Interviewer: How does a binder grip a site that mixes aromatic rings, acidic side chains and exposed backbone? That is the problem posed by this SAM-dependent methyltransferase from Pseudonocardiaceae.

The target sequence is: MSDLPETIPAADRRLARRFTDDLLDGCRVLATDYGYRPLQFERMVREHGGVEAARRLLRGAGTAGGFALLWEKNQLARSSEATMLRPEYEALFTADERLLARRRLEEHGFDVDAHLVQVTAEPV

The starting nanobody, numbered sequentially along its chain, is: QVQLVESGGGVVQPGRSLRLSCAASGFTVSSYVMGWYRQAPGKQRELVAYITRYTGTTRYADSVKGRFTISRDNSKNTMYLQMNSLKPEDTAVYYCARSGGGGNGFAYWGQGTQVTVSS

Designer: Rings need close packing, while acids and backbone need hydrogen-bond partners. Every structure and binding effect I describe is computed, not measured.

Interviewer: In the first round, can you tell me whether N104F with G105Y, in the binder's CDR3, improves or worsens binding?

Designer: The pair worsens predicted binding. N104 hydrogen-bonds to target N74, and G105 makes a backbone hydrogen bond with target W71. The variant has no reliable pose, and neither substitution can be blamed alone.

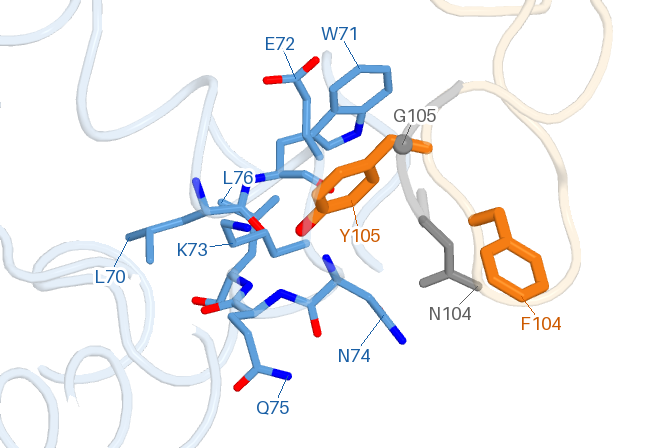
N104F and G105Y overlaid on the earlier pose near target W71 and N74, with old side chains gray, new ones orange and target residues blue. Dashes in these pictures mark polar contacts in a single prediction; a bond that most other predictions lack is treated as absent in the text.

Interviewer: Does V33Y, in CDR1, compromise binding relative to the running best?

Designer: Yes, the prediction is that it does. V33 rests against target W71 and H108. Tyrosine may be too large for that space, though the variant's placement is uncertain.

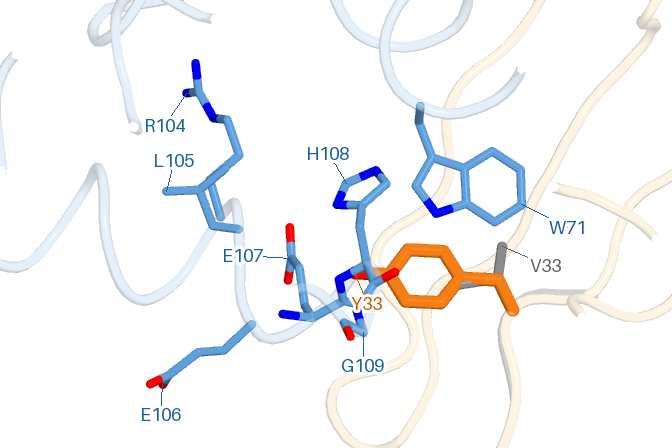
V33Y overlaid on the earlier pose near target W71 and H108.

Interviewer: True or false: T55G in CDR2, with F106N in CDR3, strengthens binding.

Designer: False; modelled binding gets weaker. The pair removes a hydroxyl that bonds to target E107 and a ring that lies against target W71. Either loss could matter, and no clear pose emerges.

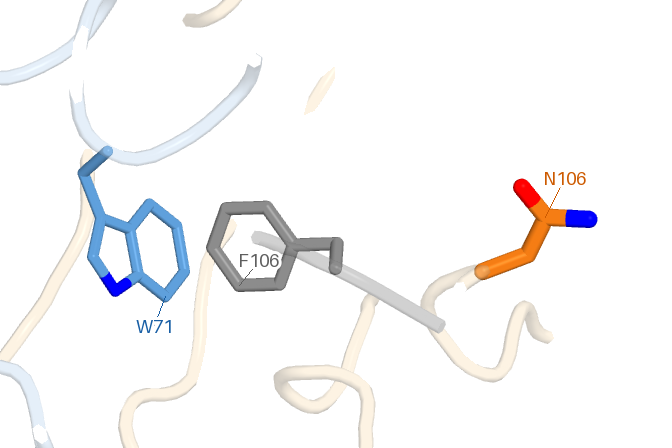
F106N overlaid on the earlier pose beside target W71.

Interviewer: Say whether V33N raises binding.

Designer: It doesn't; it lowers predicted binding and leaves the pose unsettled. Asparagine is near valine in size but polar, so it probably suits the rings of target W71 and H108 less well.

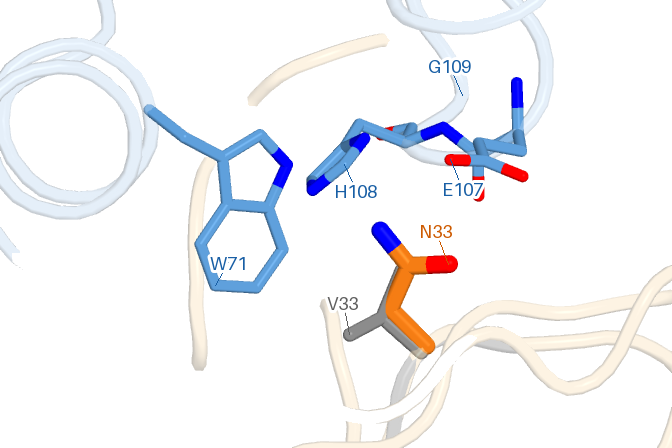
V33N overlaid on the earlier pose near target W71 and H108.

Interviewer: Is binding impaired by G101N, in CDR3?

Designer: Not at all; it's predicted to be enhanced, and this becomes the running best. Neither residue touches the target consistently, so the contacts don't explain the gain.

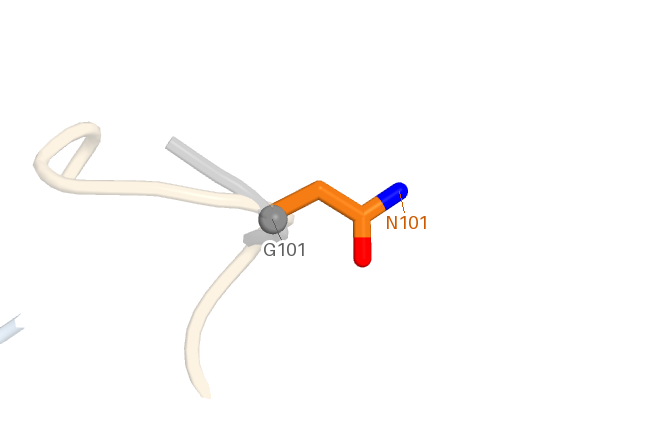
G101N, with no target residue near enough to draw.

Interviewer: Can you tell me whether G103Y improves or worsens binding?

Designer: It greatly worsens computed binding. This CDR3 glycine bonds backbone to backbone with target G109. A bulky ring may prevent that close approach, although the variant can't be placed with confidence.

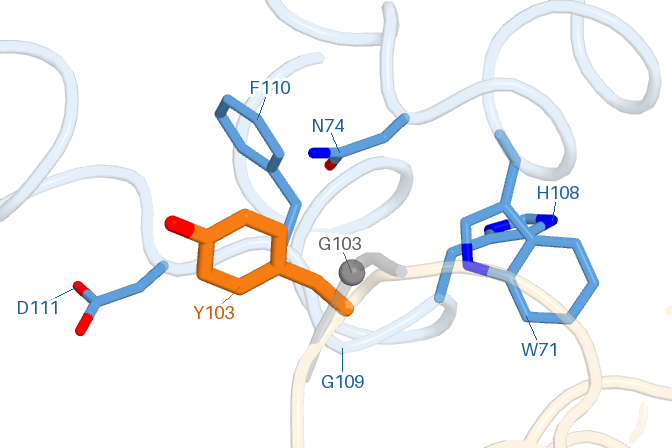
G103Y near target W71, H108 and G109.

Interviewer: Does T55K compromise binding relative to the running best?

Designer: Yes, severely, in the prediction. Lysine might seem a natural partner for the acidic target E107, but no dependable pose results. Threonine's short hydrogen bond probably fits where a long, flexible side chain does not.

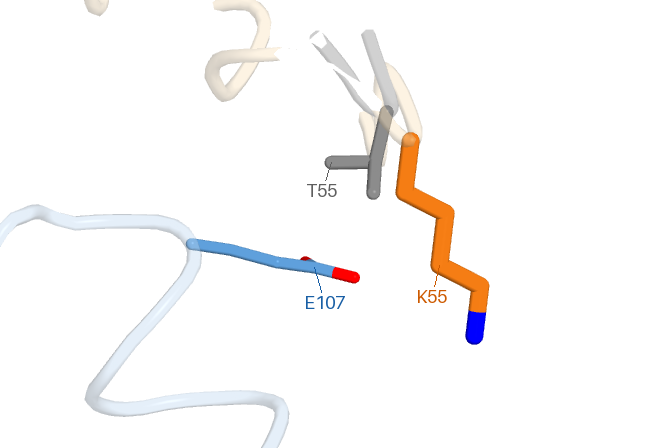
T55K beside target E107.

Interviewer: True or false: G105L strengthens binding.

Designer: False; expected binding gets far weaker, and the pose becomes uncertain. Glycine permits tight turns and close approaches, which its backbone bond to target W71 may require.

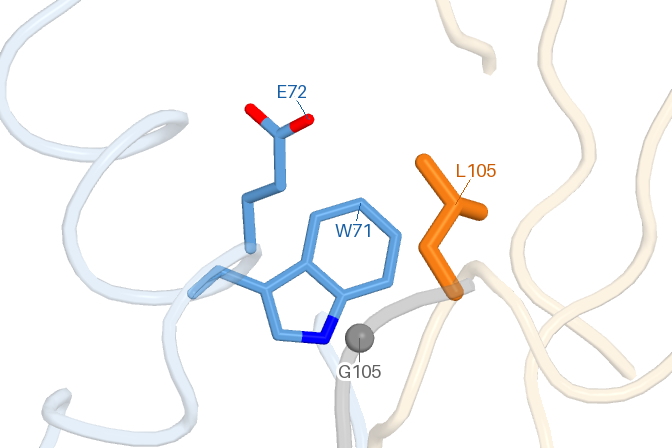
G105L near target W71 and E72.

Interviewer: Say whether R53Q in CDR2, with G102Q in CDR3, raises binding.

Designer: It does in the prediction, and both are carried forward. R53 bonds to the backbone of target E106 and lies against target E107 and G109. Q53 concentrates on E107, with packing and a backbone hydrogen bond. Binder position 102 only grazes the target before and after. The contacts give no clear reason for the gain, and neither substitution earns the credit alone.

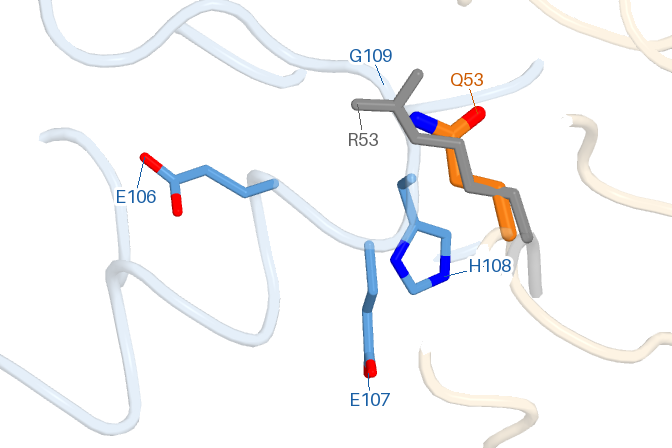
R53Q near target E106, E107 and G109.

Interviewer: Is binding impaired by F106P?

Designer: No, modelled binding is enhanced, so proline stays. Like phenylalanine, it sits against target W71. Elsewhere, binder Y50 gains contact with W71 and binder T52 with target H108. Binder G103 switches its backbone bond from W71 to target G109, and binder S99 loses its packing against W71. Proline's rigid ring may settle CDR3 into a better shape.

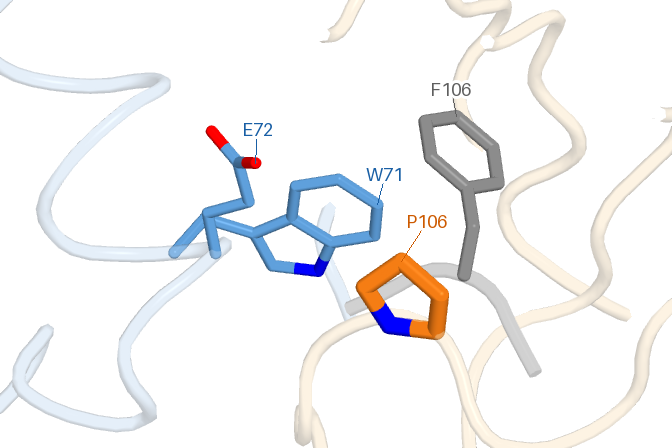
F106P near target W71 and E72.

Interviewer: Can you tell me whether V33S with Q53Y improves or worsens binding?

Designer: It sharply worsens predicted binding, with no trustworthy pose. Serine offers target W71 and H108 less nonpolar surface than valine, and tyrosine might disturb the backbone bond to target E107. This round can't separate the two.

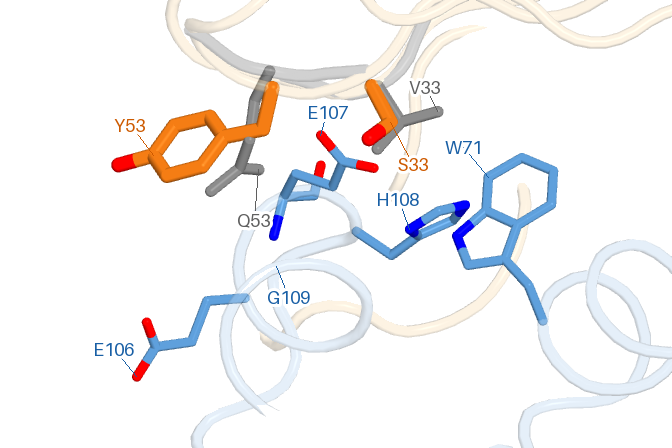
Q53Y and V33S overlaid on the earlier pose near target W71, E107 and H108.

Interviewer: Does V33A with G105A compromise binding relative to the running best?

Designer: Yes, computed binding falls a long way, and the pose is unresolved. One alanine trims the side chain that meets target W71 and H108. The other adds a methyl where the binder's backbone now bonds to target W71 and N74. Either could spoil a close fit.

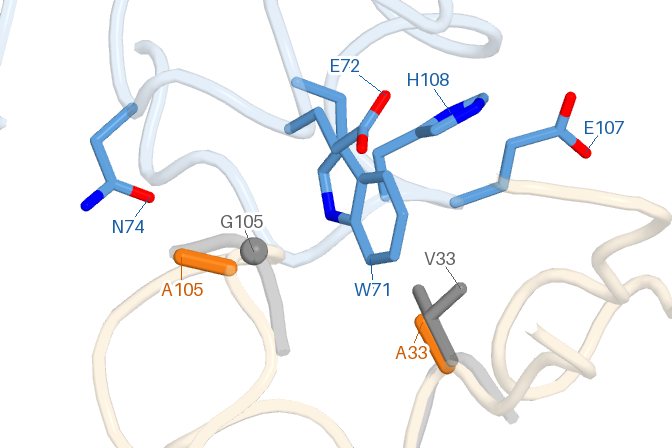
V33A and G105A overlaid on the earlier pose near target W71, N74 and H108.

Interviewer: True or false: S99G, in CDR3, strengthens binding.

Designer: True, predicted binding improves, and it joins the running best. Both serine and glycine only brush target W71, but R59 in CDR2 now rests against target T63 and bonds to its backbone. Removing the side chain may let the binder seat itself differently.

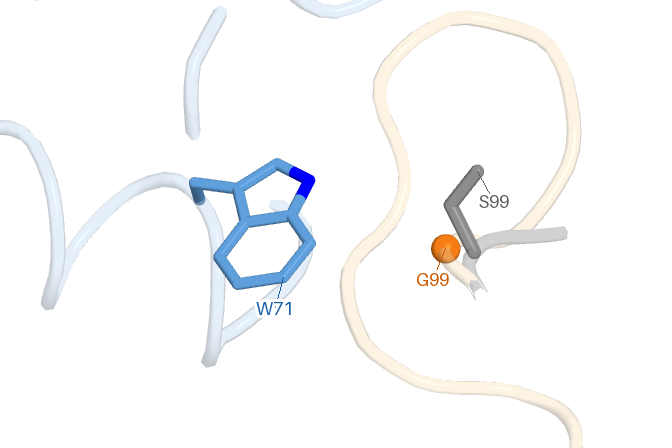
S99G beside target W71.

Interviewer: Say whether the reversal Q53R raises binding.

Designer: It doesn't; modelled binding is about flat, so glutamine stays. Arginine keeps the backbone bond and packing with target E107 and also reaches target G109, while binder R59 loses its packing against target T63. A bond made through the backbone may explain why either residue serves.

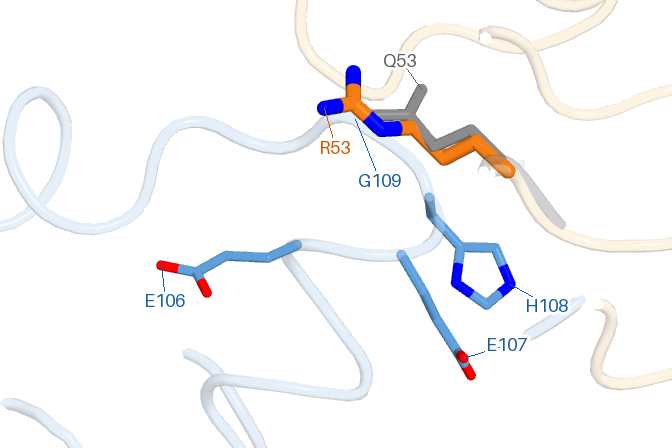
Q53R near target E107 and G109.

Interviewer: Is binding impaired by P106L?

Designer: Yes, it's predicted to be badly impaired. Leucine still meets target W71, but the backbone bonds from binder N104 to W71 and from binder G105 to target N74 disappear. Since proline also beats phenylalanine, its value probably lies in shaping the loop.

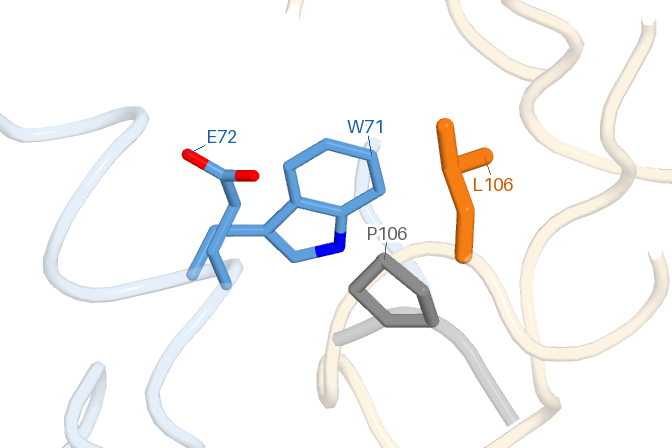
P106L near target W71 and E72.

Interviewer: Can you tell me whether Y50W, in CDR2, improves or worsens binding?

Designer: It makes expected binding far worse. Y50 nestles against target A68, W71 and H108, and hydrogen-bonds to H108. Tryptophan keeps only the A68 contact, and binder R59 loses its hold on target T63. The larger ring, lacking a hydroxyl, apparently can't fit the same way.

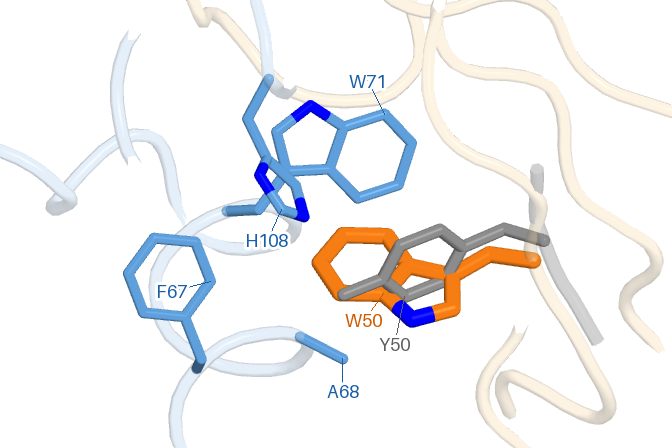
Y50W near target A68, W71 and H108.

Interviewer: Which design comes out best overall?

Designer: The one carrying R53Q, S99G, G101N, G102Q and F106P. It is predicted to bind far better than the start, with a confidently modelled interface.

Its sequence is: QVQLVESGGGVVQPGRSLRLSCAASGFTVSSYVMGWYRQAPGKQRELVAYITQYTGTTRYADSVKGRFTISRDNSKNTMYLQMNSLKPEDTAVYYCARGGNQGNGPAYWGQGTQVTVSS

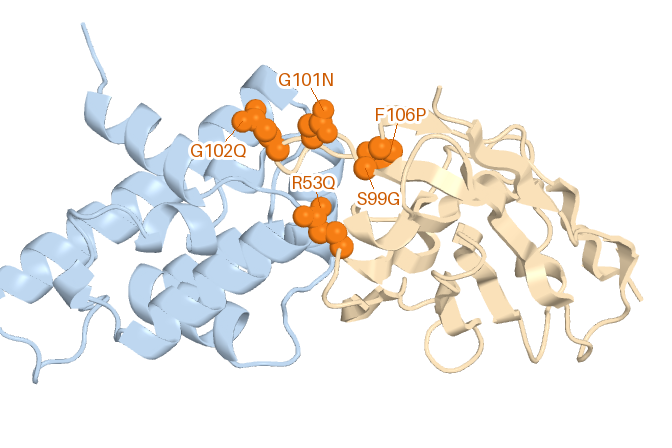
The whole final complex, with the target pale blue, the binder pale orange and side chains that differ from the start as orange spheres.

Interviewer: So what does this target want from a binder?

Designer: The predictions favor a snug fit around target W71 and H108, supplied by a compact, nonpolar valine at binder position 33 and tyrosine's ring and hydroxyl at 50. Target E107 takes hydrogen bonds from the short, polar T52, T55 and T57 of CDR2, and from the backbone at 53, where glutamine or arginine serves. Framework Y37 and L47 meet target E72, and binder R59 holds target T63, though none of those three is varied.

CDR3 works largely through its backbone, so the predictions favor glycine at 99, 103 and 105, with N104 beside target N74 and proline at 106. They argue against bulk at 103 or 105, a large or polar residue at 33, lysine at 55, tryptophan at 50 and leucine in place of the proline.